# Reading a minibinder interface on a Nocardia resolvase/invertase-type protein

The target is a Nocardia protein containing a resolvase/invertase-type recombinase catalytic domain. The binding site centres on a helix with exposed valine, threonine and basic side chains, together with the polar loop leading into it.

Target sequence: MKFRPTAVGYLRCDVSGAQQQWDEDQIRSVAKRMGYDLAKIVVVDGRGNERPLVGLKTTVTRLGAEAVFTASLAHFPGEDVPADLVRSVDVVTVSPENTYARAGASS

Starting minibinder, 92 residues: SKEVEAAIDLQLRDQEAIYKKYGSGNEFAYKVYNALGNVFDKVLEKASPEELRLFDENPDKPYAVLRELSEKHGLTDDFSKFEEAARELLNQ

Here is the predicted structure of the unmutated complex.
């Protein structure tokens, strides 16, 4: 039996607002369905934070994660997939479901 | 010191524990977070994927890995600022 690949969730609580628990539940559900071991969900308040991805990047690197799950691209700066993050991990959104494969992207 | 090393290990492993211990508005804790971001981003930029695997190969010792990679890539001053911020937080 193969080990499941590790994933990390990411949410900005200032983006999820009242739906934060629902967003977390959706991330857990989609990650499980796709065969990942979701080790944790990193939640940050992005308002007034000059470095909102520090906690995500340190967690991804420390755990050797292969994917990051988030509710939507709205949770990232500029509402786009961070180029330095996608160099090393796949990014998966859940609303709508999309996969942004790491750089060099073909199977 | 060992106290600074333990604080840095905790910061890298569990940032929420730091906020619970010192308070979410603590400016010294925020200094540590920003100093970590500065040195960590530079390590991510300079280190090879093979070198970065040292973090997941040593998940309980992120301080030693970060120090080693900082020294290897000429980031000793940035790492020292991170250590000093951690020391300042411990003195609170």
């Amino acid at each position: 039996m193969k080990f499941r690949p590790t994933a990390v969730g990411y949410l900005r609580c200032d983006v999820s607002g009242a739906q934060q628990q629902w967003d977390e539940d959706q991330i857990r559900s989609v990650a499980k369905r796709m065969g990942y071991d979701l080790a944790k969900i990193v939640v940050v308040d992005g308002r007034g934070n000059e470095r909102p991805l520090v906690g995500l990047k340190t967690t991804v690197t420390r755990l050797g994660a292969e994917a990051v799950f988030t509710a939507s691209l709205a949770h990232f700066p500029g509402e786009d997939v961070p180029a330095d993050l996608v160099r090393s991990v796949d990014v998966v959104t859940v609303s709508p479901e999309n996969t942004y494969a790491r750089a060099g992207a073909s199977s | 010191s060992k106290e600074v090393e333990a604080a840095i290990d905790l910061q890298l492993r569990d940032q929420e524990a730091i906020y619970k211990k010192y308070g979410s508005g603590n400016e010294f804790a925020y200094k540590v977070y920003n100093a970590l971001g500065n040195v960590f981003d530079k390590v991510l930029e300079k280190a090879s994927p093979e070198e970065l695997r040292l973090f997941d190969e040593n998940p309980d010792k992120p301080y030693a890995v970060l120090r080693e990679l900082s020294e290897k890539h000429g980031l000793t001053d940035d790492f020292s600022k991170f250590e000093e911020a951690a020391r300042e937080l411990l003195n609170q």

All structures and binding outcomes here are predictions, with no experimental measurements behind them. Each mutant is built on, and compared with, the best design so far, which I call the reference. Substitutions always refer to the binder.

## The binder's third helix and its neighbours

Here Y33W/N34W is examined, and predicted binding is greatly diminished. In the starting binder, Tyr33 hydrogen-bonds to the backbone of target Arg51 and rests against target Val54, while Asn34 only grazes that arginine. The mutant cannot be placed reliably on the target. Two indole rings may be too bulky beside this loop, though neither can be blamed alone.

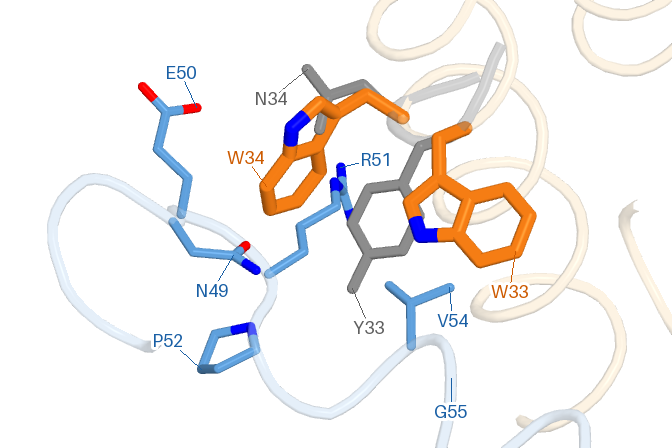
Y33W/N34W laid onto the earlier pose near target Asn49, Arg51 and Val54, with old side chains gray, new ones orange and target residues blue. Here and below, any dashes link polar atoms that lie close in one sampled model; the text follows the consensus of the predictions, so the two can differ.

Once Y30Q/F40L is introduced, the design is expected to be a much weaker binder. In the reference, Tyr30 hydrogen-bonds to the backbone of target Gly48, and Phe40 lies across target Lys57, Thr58 and Thr61. Again there is no trustworthy pose to inspect, but leucine plausibly covers that patch less well than a flat ring.

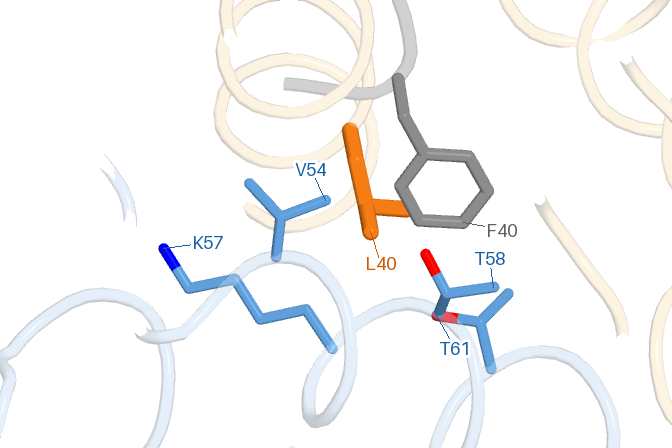
F40L beside target Val54, Lys57, Thr58 and Thr61.

The R13I/Y30K/N38D/D56T mutant's modelled grip is far tighter than before, and it becomes the reference. Ile13 keeps contact with target Arg62, giving up a backbone hydrogen bond but removing a positive charge that sat beside another. Asp38 turns a marginal contact with target Arg51 into a salt bridge. Thr56 hydrogen-bonds to the backbone of target Thr61, where aspartate leaned on target Leu63 and Gly64. Lys30 loses the tyrosine's bond and finds no lasting partner. Better charge matching is a reasonable explanation, but the credit belongs to the whole set.

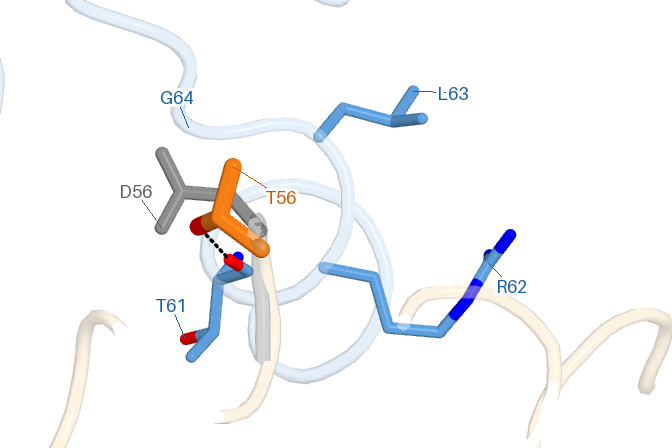
D56T beside target Thr61, Arg62, Leu63 and Gly64.

## Around target Arg51 and Arg62

For this binder, D38W/T56Y is predicted to hinder binding severely. Trp38 still lies against target Arg51 but cannot form the salt bridge. Tyr56 spreads over target Arg62, Leu63 and Gly64 and loses the bond to target Thr61. Large rings appear to be a poor exchange for compact side chains at one or both positions.

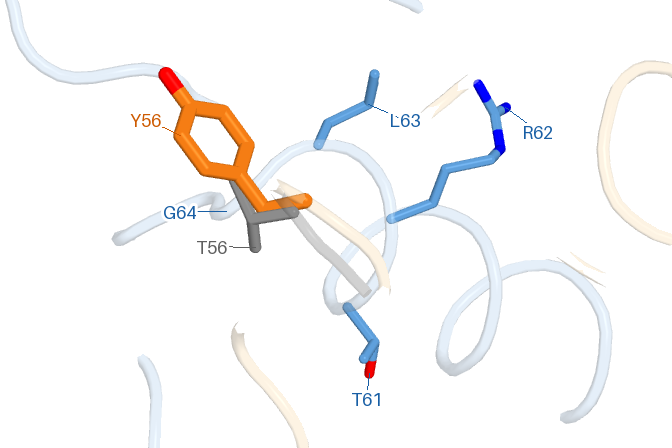
T56Y with target Thr61 through Gly64.

Carrying L12M/D38T, the binder is computed to bind more readily, and both substitutions are carried forward. Met12 brushes target Thr58 and Arg62 as lightly as leucine did, while Thr38 replaces the salt bridge to target Arg51 with a hydrogen bond. These contacts do not explain the gain, although they suggest that position 38 can do without a negative charge.

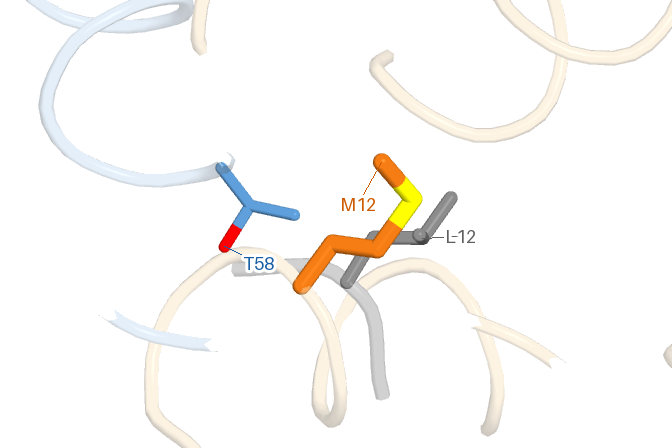
L12M next to target Thr58.

## The face of the target helix

With I13A/F40M, predicted affinity falls sharply. Ala13 leaves target Arg62 and makes a backbone hydrogen bond to target Lys40. Met40 retains only target Thr61 from the phenylalanine's patch. Binder Met12 and Leu44 gain contacts on the helix, but Leu36 loses target Thr58, and Pro59 loses its backbone bond to target Arg62. The new contacts apparently cannot make up for those lost.

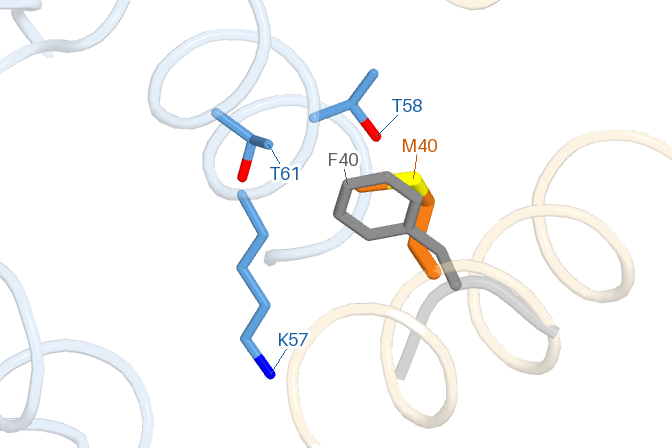
F40M against target Lys57, Thr58 and Thr61.

Here I13F/F40V is examined, and modelled binding is much diminished. Phe13 shifts from target Arg62 to target Thr58, adding a backbone hydrogen bond there, and the short Val40 reaches only that same threonine. Binder Leu36 comes off target Val54, and Pro59 again loses its bond. A ring at position 13 does not seem to compensate for removing one at position 40.

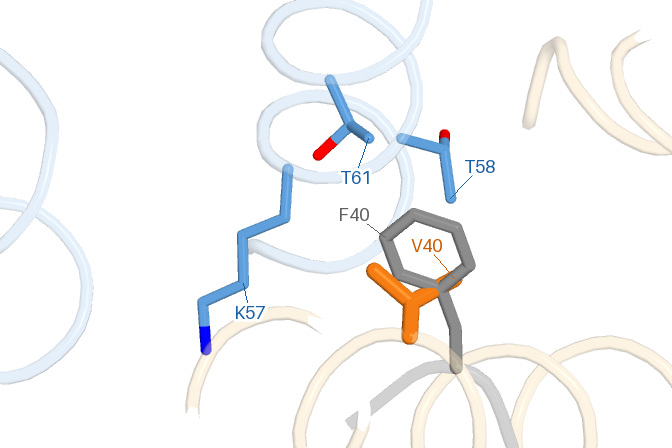
F40V against target Lys57, Thr58 and Thr61.

Once I13Y/E16Q/N34E/T38Y is introduced, the prediction is a far weaker binder. Tyr13 still meets target Arg62, and Gln16 makes fuller contact with target Val43. Around target Arg51, however, Tyr38 offers packing in place of a hydrogen bond, Glu34 makes only slight contact, and binder Tyr33 loses its packing. Binder Leu36 also leaves target Thr58. Disruption around that Arg51 is a plausible cause, though no single substitution is isolated.

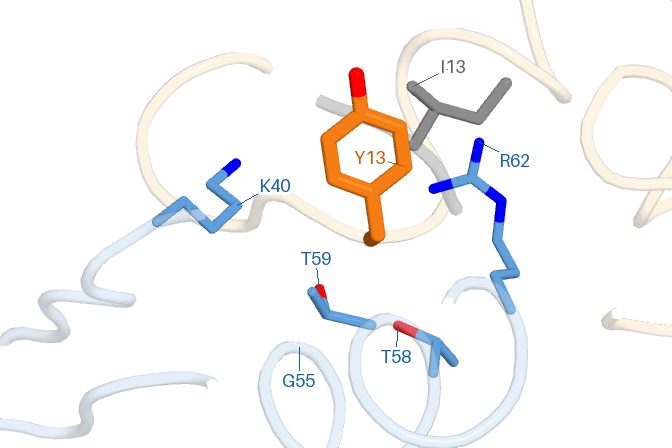
I13Y, with the old binder laid onto the new pose, near target Lys40, Thr58 and Arg62.

The I13T/L44W mutant's predicted grip is looser than the reference's. Thr13 stays against target Arg62, and Trp44 keeps leucine's contact with target Lys57 while extending to target Asp84 and Leu85. Meanwhile, binder Asn34 stops resting on target Arg51. That loss or the more polar residue at 13 may matter; either way, the tryptophan's extra reach brings no net benefit in this pair.

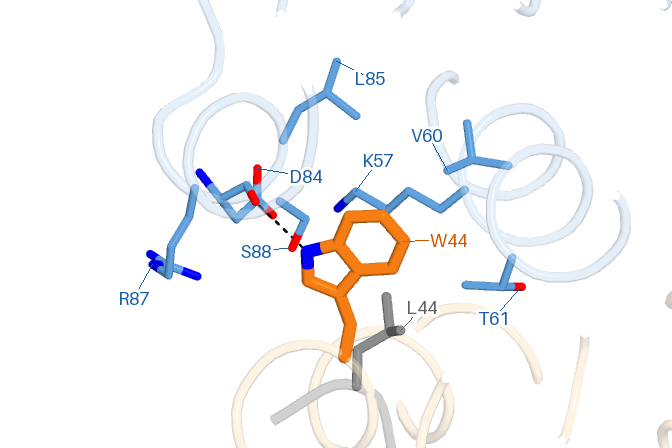
L44W among target Lys57, Thr61, Asp84 and Leu85.

## Where the target loop meets the helix

For this binder, Y33M/R53K is computed to be roughly binding-neutral, so the reference stays. Met33 loses tyrosine's hydrogen bond and only skims target Arg51 and Val54. Binder position 53 has no steady partner before or after. Elsewhere, Ile13 moves from target Arg62 to target Thr58, which Leu36 leaves, and binder Gln15 picks up a bond to the target Arg51 backbone, possibly offsetting the loss.

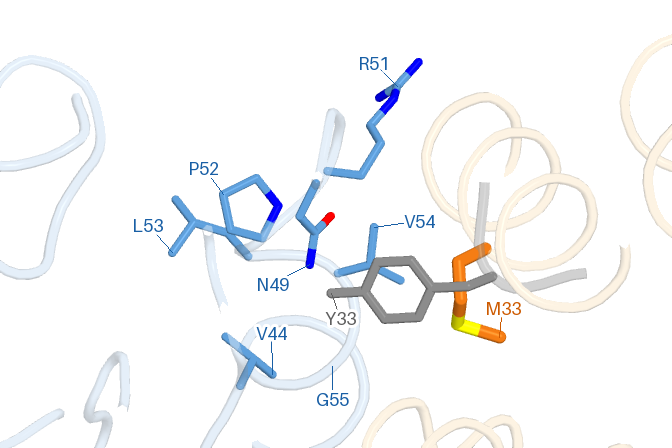
Y33M near target Asn49, Arg51 and Val54.

Carrying L10E/Q15G/Y33M/K61D, the binder is expected to bind about as before, and the set is not kept. Binder positions 10 and 61 remain off the interface, Gly15 makes only glancing contacts, and Met33 holds target Val54 but not Arg51. New backbone bonds link Ile13 to target Arg62 and Asp14 to target Lys40, while binder Leu36 and Pro62 lose some packing. Gains and losses may cancel, and tyrosine at 33 again looks replaceable.

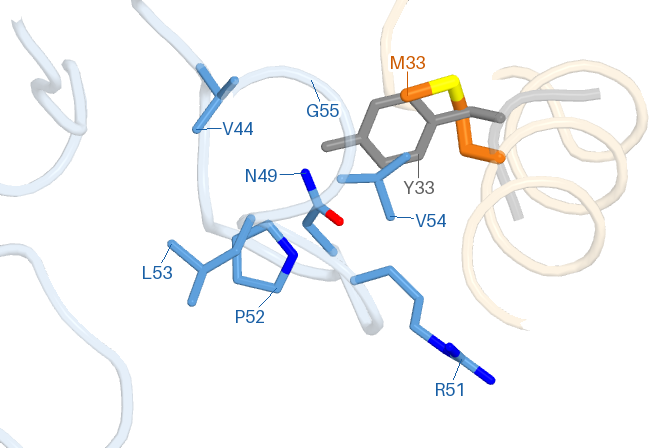
Y33M with target Arg51, Val54 and Gly55.

## Charged and polar edges of the site

With D41E, modelled affinity falls. Both Asp41 and Glu41 form salt bridges with target Arg51 and Lys57, and both sit near the like charge of target Asp84, so the contacts do not account for the difference. Since this substitution stands alone, it does show a predicted preference for aspartate. Perhaps the longer, more flexible glutamate costs more to hold in place.

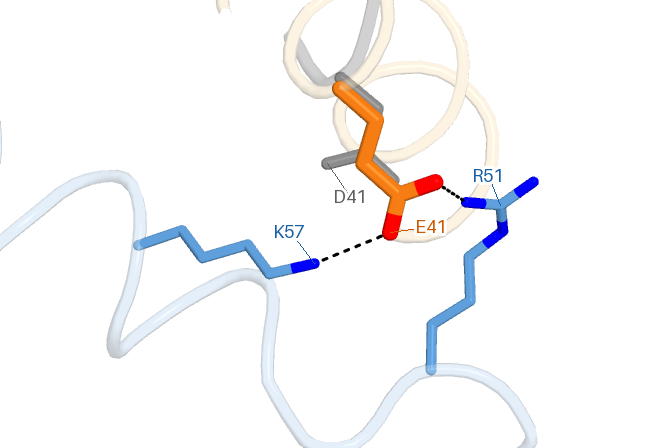
D41E with target Arg51 and Lys57.

Here T56R/P59D is examined, and predicted binding drops steeply. Arg56 gives up the hydrogen bond to target Thr61 and lies against target Leu63 and Gly64. Asp59 preserves proline's backbone bond to target Arg62. A long cation may suit this end of the helix poorly, and removing proline may loosen the binder's loop, but the pair cannot separate those effects.

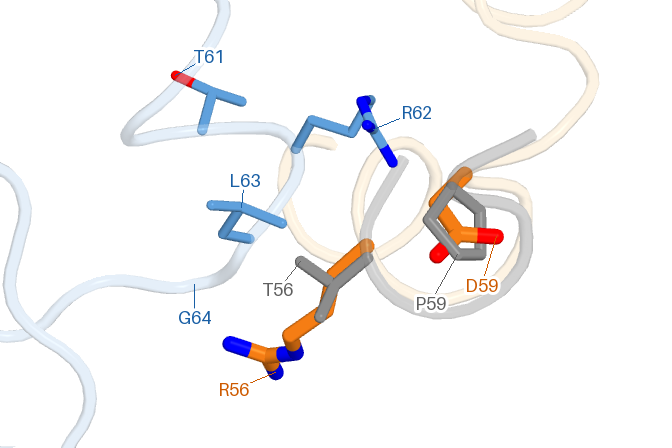
T56R/P59D beside target Thr61, Arg62, Leu63 and Gly64.

Once Y33N is introduced, the design is predicted to be a tighter binder and becomes the reference. Asn33 keeps the bond to the target Arg51 backbone and the contact with target Val54, and adds a hydrogen bond to target Asn49. Binder Asn34 now bonds to target Glu50, and Met12 gains a backbone bond to target Thr58, although Leu36 loses that threonine. A small amide, able to donate and accept hydrogen bonds, seems to match this polar loop better than tyrosine or methionine.

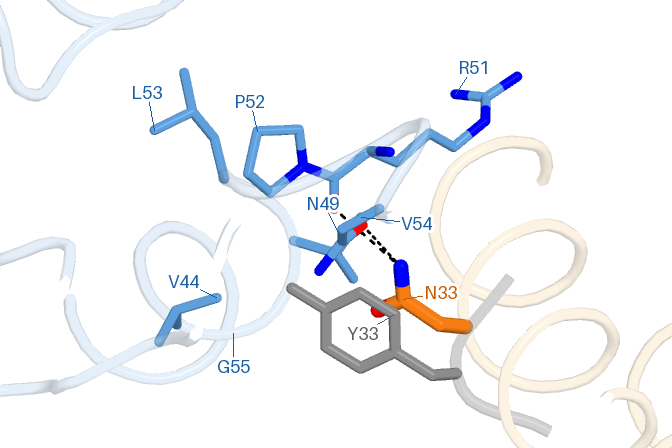
Y33N near target Asn49, Arg51 and Val54.

The T38Q mutant's computed grip is about the same as before, so Thr38 stays. Glutamine hydrogen-bonds to target Arg51 just as threonine does, and binder Asn34 gains a backbone bond to that arginine without evident benefit. Either neutral polar side chain appears adequate.

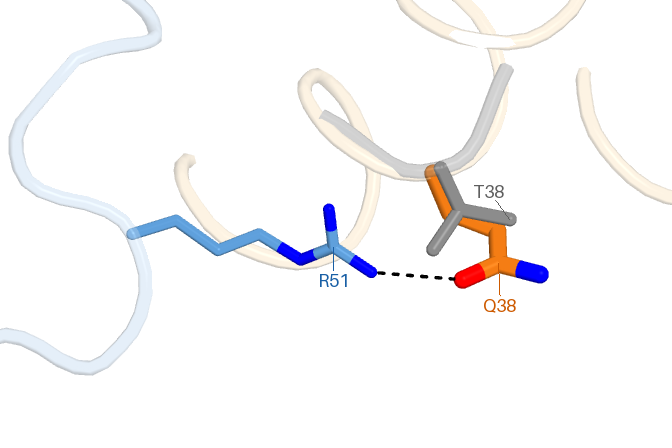
T38Q next to target Arg51.

## The target's threonine patch and helix end

For this binder, M12W/Q15Y/F40E/T56N hinders predicted binding badly, and the pose changes. Glu40 abandons target Lys57, Thr58 and Thr61 for a salt bridge with target Lys40, which Tyr15 also contacts. Trp12 loses methionine's hold on target Thr58, and Asn56 trades the bond to target Thr61 for contact with target Arg62. Putting a charge where the ring sat could well displace the binder, though the other substitutions may contribute.

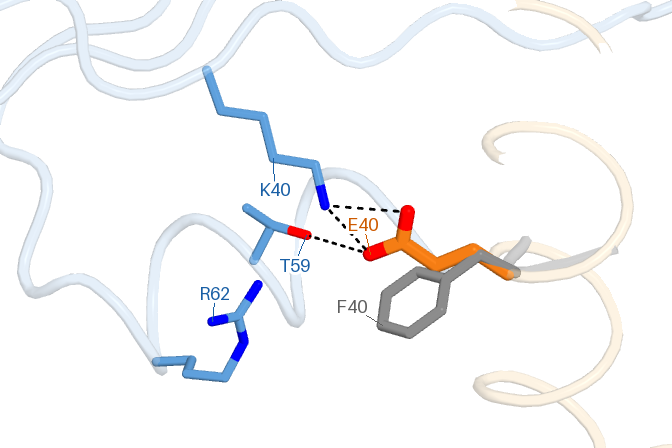
F40E, with the old binder laid onto the new pose, near target Lys40, Thr59 and Arg62.

Carrying I13Q/N33G/L36I/F55V, the binder is modelled to bind far less readily. In the reference, Ile13 meets target Arg62, Asn33 bonds to the target loop, Leu36 touches target Val54 and Phe55 touches target Thr61. The mutant's placement is too uncertain to give new contacts. Glycine removes the amide and valine removes a ring, so several supports may weaken together.

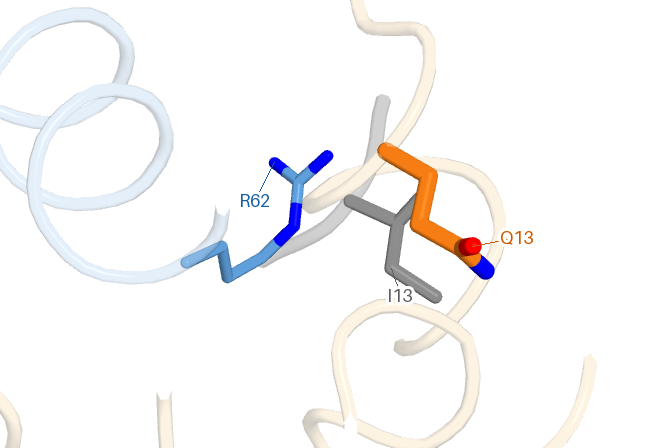
I13Q next to target Arg62.

With T56I, predicted affinity stays about where it was, and the reference is unchanged. Isoleucine loses the hydrogen bond to the target Thr61 backbone and touches target Gly64 instead. Both side chains are compact and beta-branched, which suggests that shape matters more here than the hydroxyl.

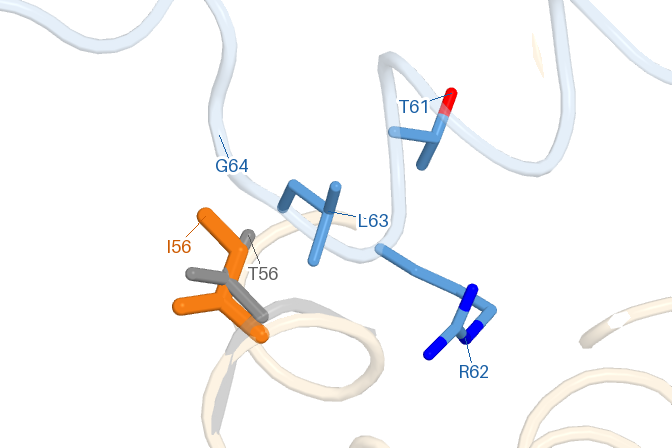
T56I beside target Thr61, Arg62, Leu63 and Gly64.

## The interface as a whole

The best-ranked design carries L12M/R13I/Y30K/Y33N/N38T/D56T relative to the start. It is predicted to bind far better, with a confidently modelled interface.

Its sequence: SKEVEAAIDLQMIDQEAIYKKYGSGNEFAKKVNNALGTVFDKVLEKASPEELRLFTENPDKPYAVLRELSEKHGLTDDFSKFEEAARELLNQ

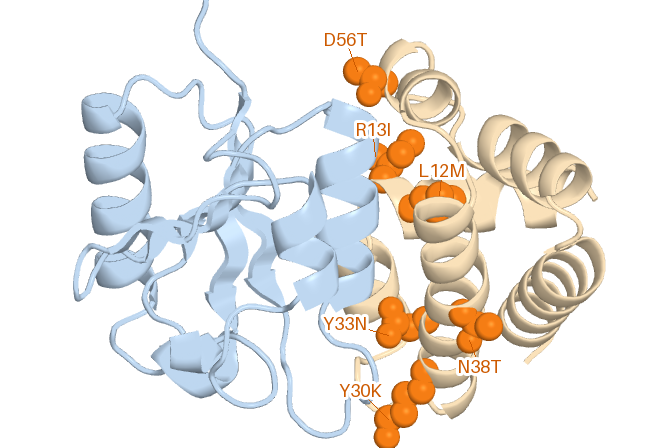
The whole final complex, with the target pale blue, the binder pale orange and side chains that differ from the start as orange spheres.

The predictions favor a nonpolar centre against the target helix. Binder Phe40 spans target Lys57, Thr58 and Thr61, flanked by Leu36 on target Val54, Leu44 on target Lys57 and Phe55 on target Thr61. Every mutant replacing Phe40 fares far worse, although each has other substitutions too. Met12 at target Thr58 and Ile13 at target Arg62 extend this surface, and binder Pro59 and Pro62 also engage that arginine.

Toward the target loop, the predictions favor polar side chains: asparagine at binder positions 33 and 34, threonine or glutamine at 38, and aspartate over glutamate at 41, bridging target Arg51 and Lys57. At the helix's other end, binder position 56 accepts threonine or isoleucine.

The patterns to avoid are inferred from combined substitutions and so are less certain: losing the ring at binder position 40, placing a positive charge beside target Arg62, crowding the loop with tryptophans at 33 and 34, and putting aromatics at 38 or large side chains at 56.